Student: The target is a YlmC/YmxH family sporulation protein from Eubacteriaceae.

Target sequence: MHLEELKNRIIVNINNGEKLGVLGNCDLKIDEKQGKIEAVLIPQGKARKFFSGEVEYLTIPWDSIVKIGMDTIMVNLEK

Starting nanobody: QVQLVESGGGLVQAGGSLRLSCAASGLTGYPIVEGWFRQAPGKEREFVAAIDWTGSTEYADSVKGRFTISRDNSKNTQYLQMNSLKPEDTAVYYCAALVRSPDGSGSYTQYWGQGTQVTVSS

Predicted structure:
Amino acid sequence: MHLEELKNRIIVNINNGEKLGVLGNCDLKIDEKQGKIEAVLIPQGKARKFFSGEVEYLTIPWDSIVKIGMDTIMVNLEK
Amino acid sequence: QVQLVESGGGLVQAGGSLRLSCAASGLTGYPIVEGWFRQAPGKEREFVAAIDWTGSTEYADSVKGRFTISRDNSKNTQYLQMNSLKPEDTAVYYCAALVRSPDGSGSYTQYWGQGTQVTVSS
């Protein structure tokens, strides 16, 4: 499965049903020594600030992904 | 290539309404945010309204309650409904979108339309 096939899928926290982001708009944190994806970085903040280049990120551990579905990427983020 | 095209500008009397459209083509991903800016002659470009990928909106204080931004994802088009227009709203209105850069830099690229003139007469 190629990353391009996942870019439009919505990331959802299965514990509360919250939509966290769209993968295509996220950054990835890579462990360069092992070549592994460590986390998905989801842009956060008020819409106006995105235009000023002040983008903050929510870090979603890669290993929190429980299922990749047809339309969604399901993560389990415990409070 | 990404292209943003505004339409719907024109001349309107104070108190009137106008709906601007911004059609996008060539997008390589979901915009994280879409919005409108305006620039009156001799003034700096100012923020008007924005809508993010979640549907959350933000407005400049000067337009809050009068302007509404919305998006039709099926048409890759955003709209700015402008009600209760005032002469002070006269400006060139630019739509904008922020899309993740395809070059792998982790940054975002801003795309801008060429602008549409809105003129509000008293």
């Amino acid at each position: 499965m190629h990353l391009e096939e996942l870019k439009n899928r919505i990331i959802v926290n299965i514990n509360n049903g919250e939509k966290l982001g769209v993968l295509g708009n996220c950054d990835l944190k890579i462990d360069e020594k092992q070549g592994k994806i460590e986390a998905v970085l989801i842009p956060q903040g008020k819409a106006r600030k995105f235009f000023s280049g002040e983008v903050e990120y929510l870090t979603i551990p890669w290993d929190s992904i429980v299922k990749i579905g047809m339309d969604t990427i399901m993560v389990n983020l415990e409070k | 290539q990404v292209q943003l095209v505004e339409s719907g500008g024109g001349l309107v009397q104070a108190g009137g309404s106008l709906r601007l459209s911004c059609a996008a083509s060539g997008l390589t991903g979901y915009p994280i945010v879409e919005g409108w800016f305006r620039q009156a002659p001799g003034k700096e470009r100012e923020f008007v309204a924005a809508i993010d990928w979640t549907g959350s909106t933000e407005y400049a204080d000067s337009v809050k309650g009068r302007f509404t931004i919305s998006r039709d994802n099926s048409k890759n088009t955003q709209y700015l409904q402008m009600n209760s227009l005032k002469p002070e709203d006269t400006a060139v209105y630019y739509c904008a979108a922020l899309v993740r850069s395809p070059d792998g830099s982790g940054s975002y690229t801003q795309y801008w339309g060429q602008g549409t003139q809105v003129t509000v007469s008293s």

Tutor: Every structure and outcome here is a computed prediction, with nothing measured in a lab.

Student: Numbering the nanobody sequentially, what does V33A/D103S do?

Tutor: It ranks better and becomes the working design. The starting nanobody has no reliable pose, but now A33 in CDR1 nestles against target A47, F50 and F51, while S103 in CDR3 makes no lasting contact. Alanine may leave room for those rings, though neither substitution is tested alone.

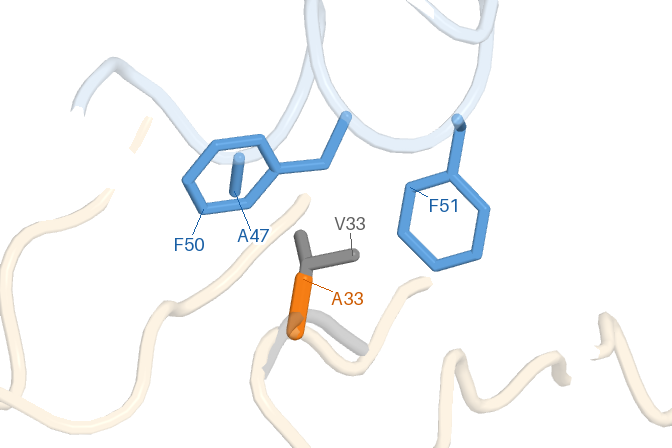
V33A, with the old side chain gray, the new one orange, and target A47, F50 and F51 blue. Only one of the repeated predictions is pictured each time, with dashes for its possible hydrogen bonds; the discussion ignores those that don't recur across predictions.

Student: What about G35D in CDR1?

Tutor: That is a predicted loss, so G35 stays. Glycine only grazes target F51, and with aspartate the pose becomes uncertain. A charge probably sits poorly so near that hydrophobic ring.

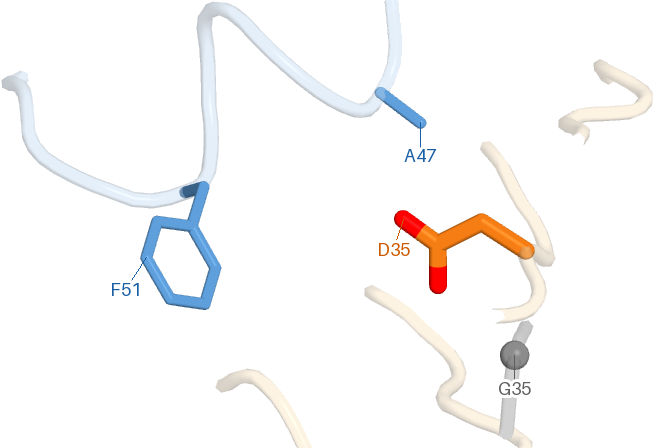
G35D beside target A47 and F51.

Student: How does Y30P/E58D fare?

Tutor: It is predicted to bind better, and both substitutions carry forward. In CDR1, Y30's backbone hydrogen bond to target N25 gives way to proline resting against target V22 and G24. In CDR2, E58 lies against target K46 and R48 and bonds to the backbone of A47 and R48; the shorter D58 forms a salt bridge with R48. Either change could explain the gain.

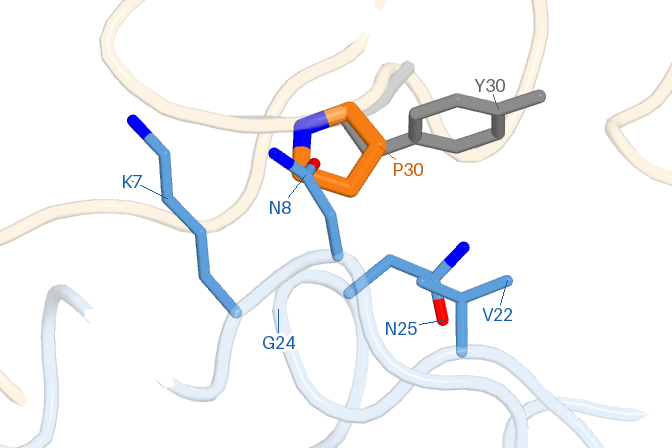
Y30P near target V22, G24 and N25.

Student: And D58F?

Tutor: It ranks far worse. Phenylalanine cannot keep the salt bridge to target R48, and no dependable pose remains, suggesting that an acid matters here.

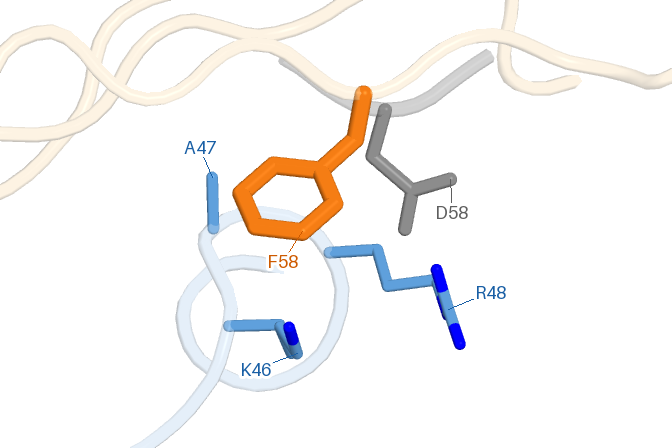
D58F with target K46, A47 and R48.

Student: What happens with L98A/Y108Q in CDR3?

Tutor: The pair is predicted to be harmful. A98 still reaches target F50 and F51, though with less hydrophobic surface than leucine. Q108 keeps tyrosine's contact with target V55 but loses its packing and hydrogen bond with N25. Both could contribute.

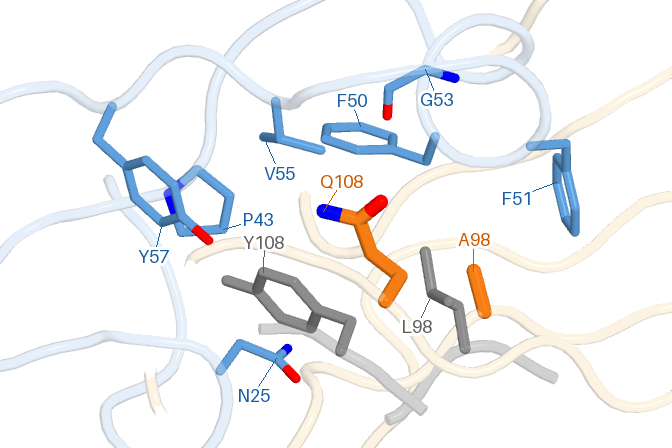
L98A/Y108Q among target N25, F50, F51 and V55.

Student: And A50L/Y59I in CDR2?

Tutor: It ranks about the same, so the working design stands. L50 extends alanine's contact with target A47 to R48 and F51, while I59 loses tyrosine's backbone hydrogen bond to target R48. The effects may cancel, or both may be small.

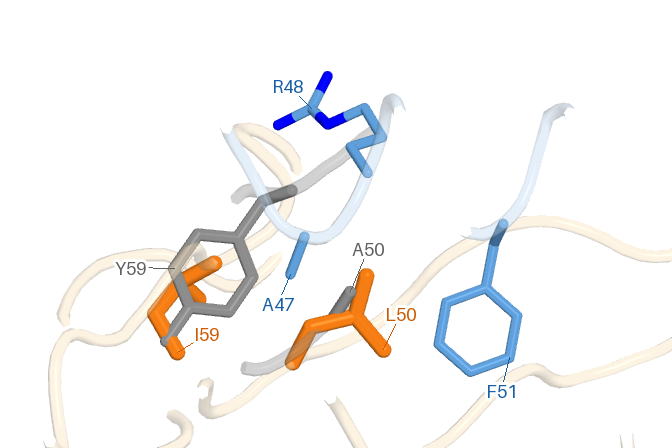
A50L/Y59I beside target A47, R48 and F51.

Student: What does I32N/L98N do?

Tutor: It is predicted to bind worse. I32 in CDR1 lies against target N25, P43 and F50, and L98 against F50 and F51. With both asparagines, the nanobody cannot be placed reliably, plausibly because polar amides suit this largely hydrophobic patch poorly.

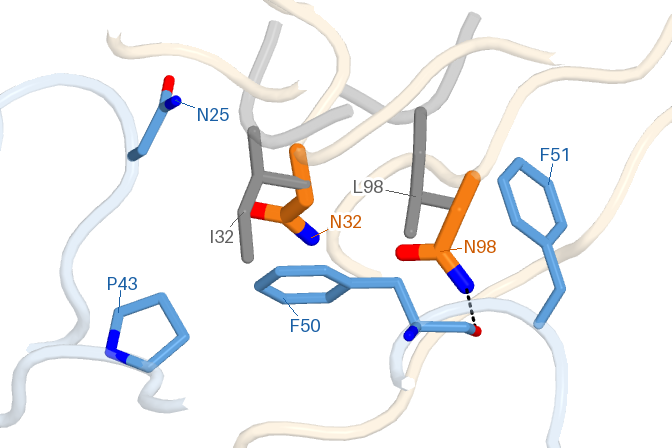
I32N/L98N with target N25, P43, F50 and F51.

Student: How about Y59M/R100S?

Tutor: This design ranks worse. M59 preserves the backbone bond to target R48. In CDR3, R100 lies along target N25, C26 and D27, bonding to C26's backbone and pairing with D27's charge; serine bonds only to target G24's backbone. Losing arginine is the likelier cause, though it isn't isolated.

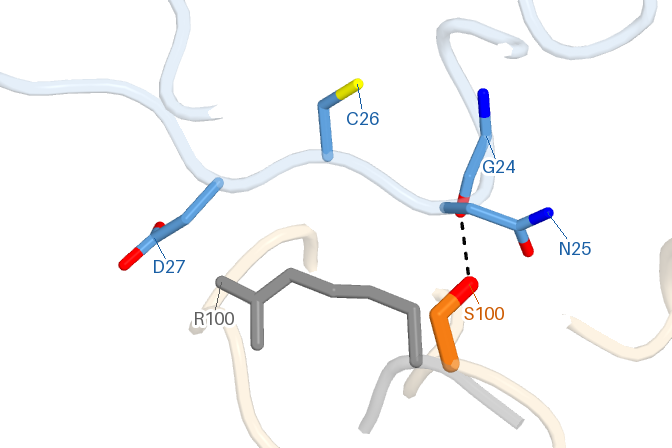
R100S near target G24, N25, C26 and D27.

Student: What about I32L?

Tutor: It brings a large predicted gain and joins the working design. Leucine touches target N25, P43 and F50 just as isoleucine does, so the contacts don't explain the difference. Branching farther from the backbone may fit better.

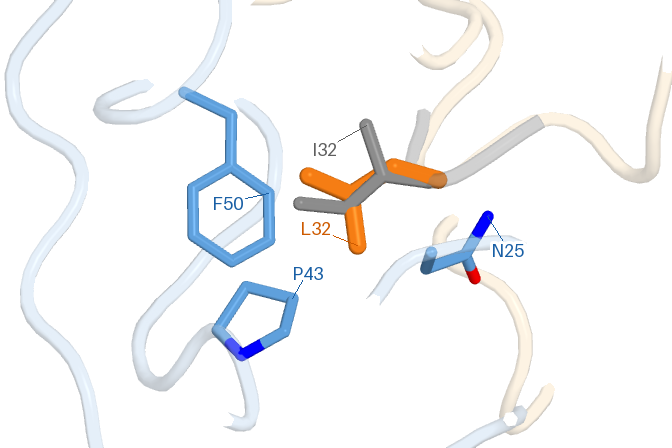
I32L beside target N25, P43 and F50.

Student: And A96F in CDR3?

Tutor: The predicted loss is large. Either side chain meets target F51, but with phenylalanine, binder A33 loses its contact with F51 and binder Q110 its hydrogen bond there. Despite new contacts elsewhere, the added ring probably crowds F51.

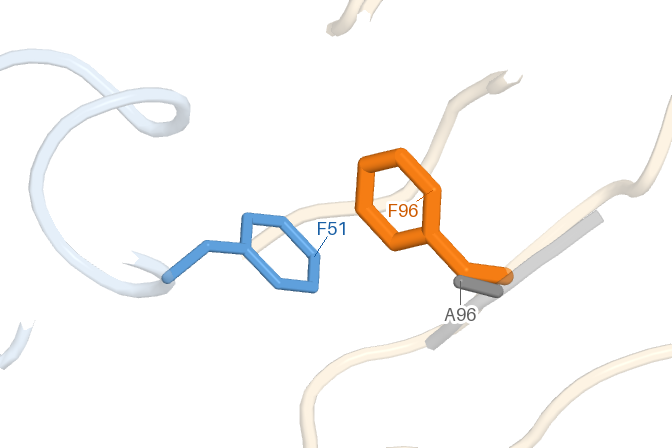
A96F with target F51.

Student: How does Y59S/L98A do?

Tutor: It ranks far worse. S59 makes a backbone bond to target R48, which Y59 now only brushes. A98 retains target F50 and F51, but binder T28, P30 and W53 lose contacts. Both designs containing L98A suffer, hinting that leucine's bulk matters, though each carries another substitution.

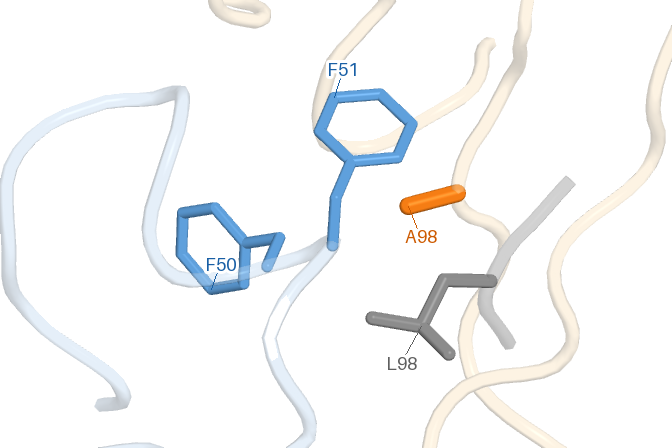
L98A beside target F50 and F51.

Student: What does L32V do?

Tutor: It is predicted to bind far worse, so L32 stays. Valine still meets target N25, P43 and F50. Like isoleucine, it branches next to the backbone, which supports the inference that this spot prefers leucine's shape.

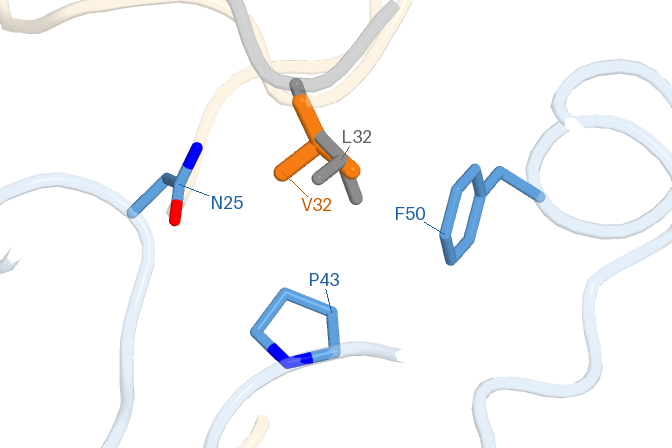
L32V near target N25, P43 and F50.

Student: And W53D in CDR2?

Tutor: That is predicted to be helpful, and it is kept. Tryptophan spreads over the target strand from K19 to V22. Aspartate stays against G21 and V22 and adds hydrogen bonds to V22's backbone and target N25, while binder T54 takes over K19 and L20. A small acceptor seems to suit these polar groups.

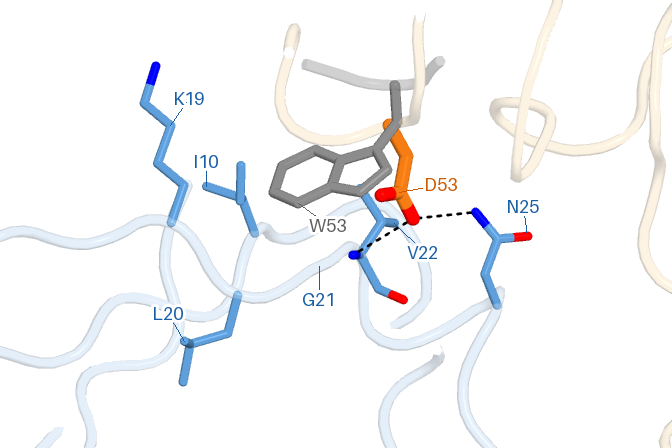
W53D with target K19, L20, G21, V22 and N25.

Student: What about G106R/Q110R in CDR3?

Tutor: The ranking is essentially unchanged, and neither is adopted. G106 only skims target Y57, whereas R106 leans on it and forms a salt bridge with target D27. R110 keeps glutamine's contact with target F51 and the bond to its backbone.

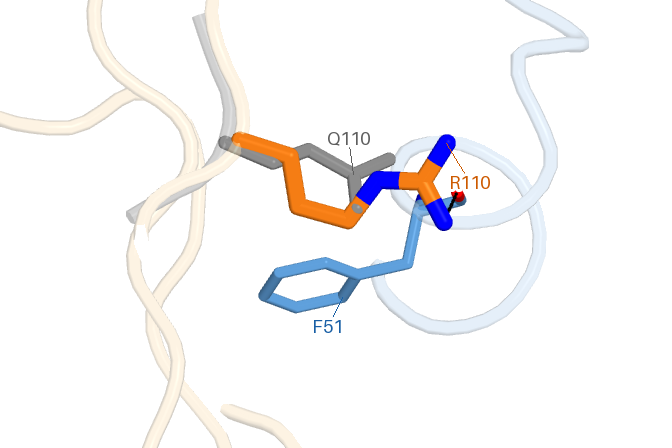
Q110R beside target F51.

Student: And G106R alone?

Tutor: It is predicted to be harmless, without a gain. The same contacts with target D27 and Y57 appear. Perhaps they add little because binder R100 already pairs with D27.

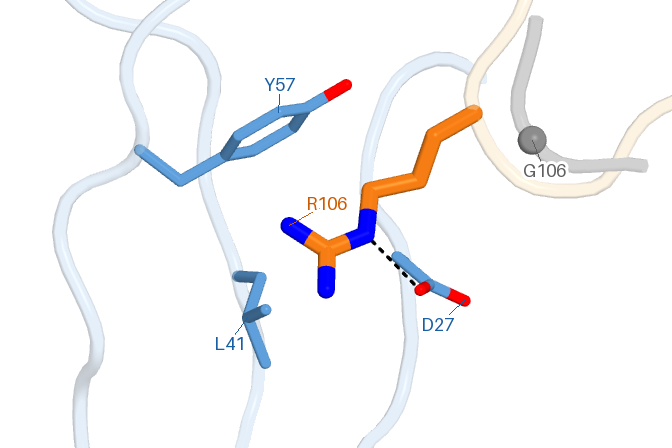
G106R near target D27 and Y57.

Student: How does G104L fare?

Tutor: It ranks about level with the working design. Neither glycine nor leucine at this CDR3 position engages the target consistently, which may be why.

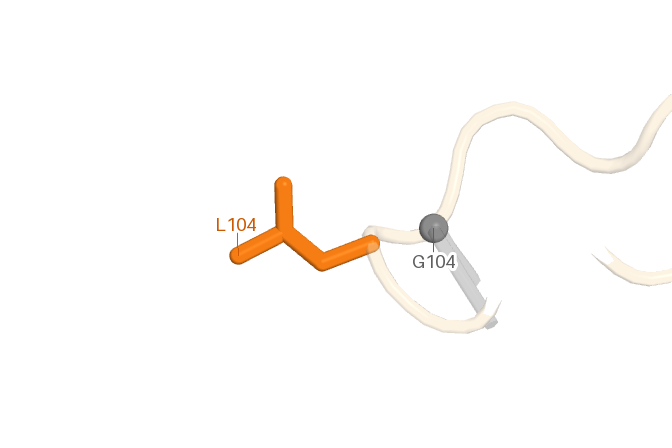
G104L, with no target residue close enough to draw.

Student: What about Q110R alone?

Tutor: There is no clear predicted change. Arginine holds target F51 and its backbone as glutamine does, so the charge apparently adds little.

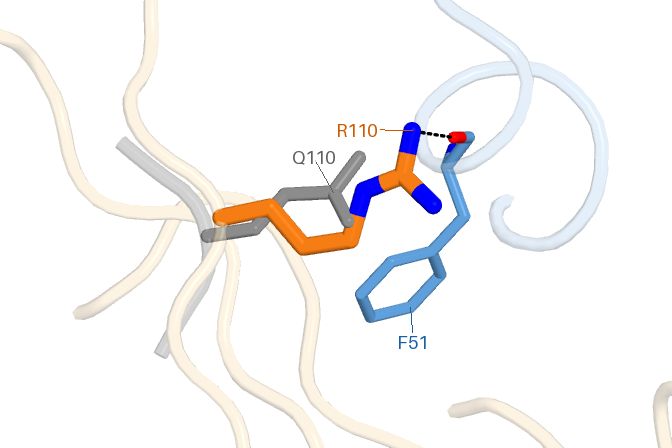
Q110R with target F51.

Student: And Q110A?

Tutor: It too ranks about the same, and Q110 stays. Alanine gives up both the packing and the hydrogen bond with target F51, so these look dispensable, although a new contact between binder Y108 and target V55 could compensate.

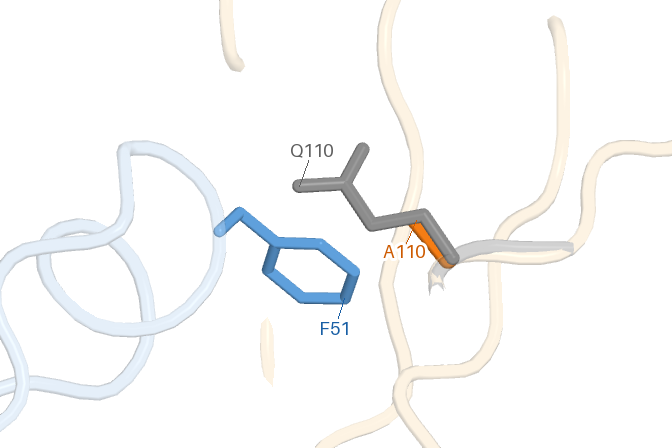
Q110A beside target F51.

Student: Which design is best overall?

Tutor: The one carrying Y30P/I32L/V33A/W53D/E58D/D103S. It is predicted to bind far better than the start, with a confidently modelled interface.

Its sequence: QVQLVESGGGLVQAGGSLRLSCAASGLTGPPLAEGWFRQAPGKEREFVAAIDDTGSTDYADSVKGRFTISRDNSKNTQYLQMNSLKPEDTAVYYCAALVRSPSGSGSYTQYWGQGTQVTVSS

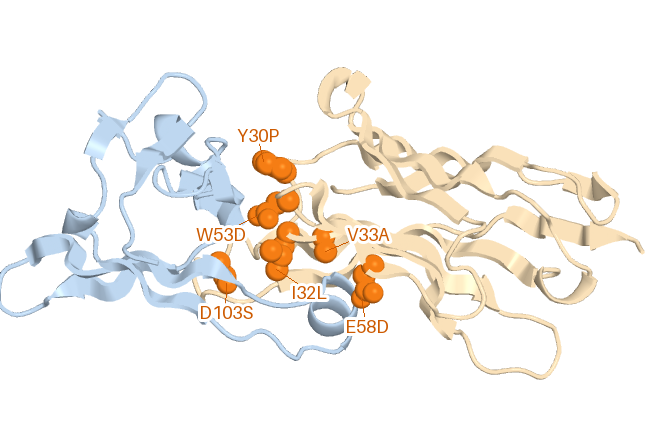
The final complex, with the target pale blue, the binder pale orange and side chains that differ from the start as orange spheres.

Student: What does this target want from a binder?

Tutor: The predictions favor a closely fitted hydrophobic surface around target F50 and F51. On the binder, that means leucine specifically at 32, probably leucine at 98, and small residues at 33, 35 and 96, with framework F37 alongside.

Around that patch, they favor matched polar partners: binder D58 for target R48, binder D53 for target N25 and V22's backbone, and probably binder R100 for target D27 and binder Y108 for N25's backbone.

They disfavor aspartate at binder position 35, phenylalanine at 58 or 96, and isoleucine or valine at 32. Judging from paired substitutions, they also disfavor asparagine at 32 and 98, or trimming 98 and 100. The changes tried at 104, 106 and 110 make little predicted difference, even when they add a salt bridge.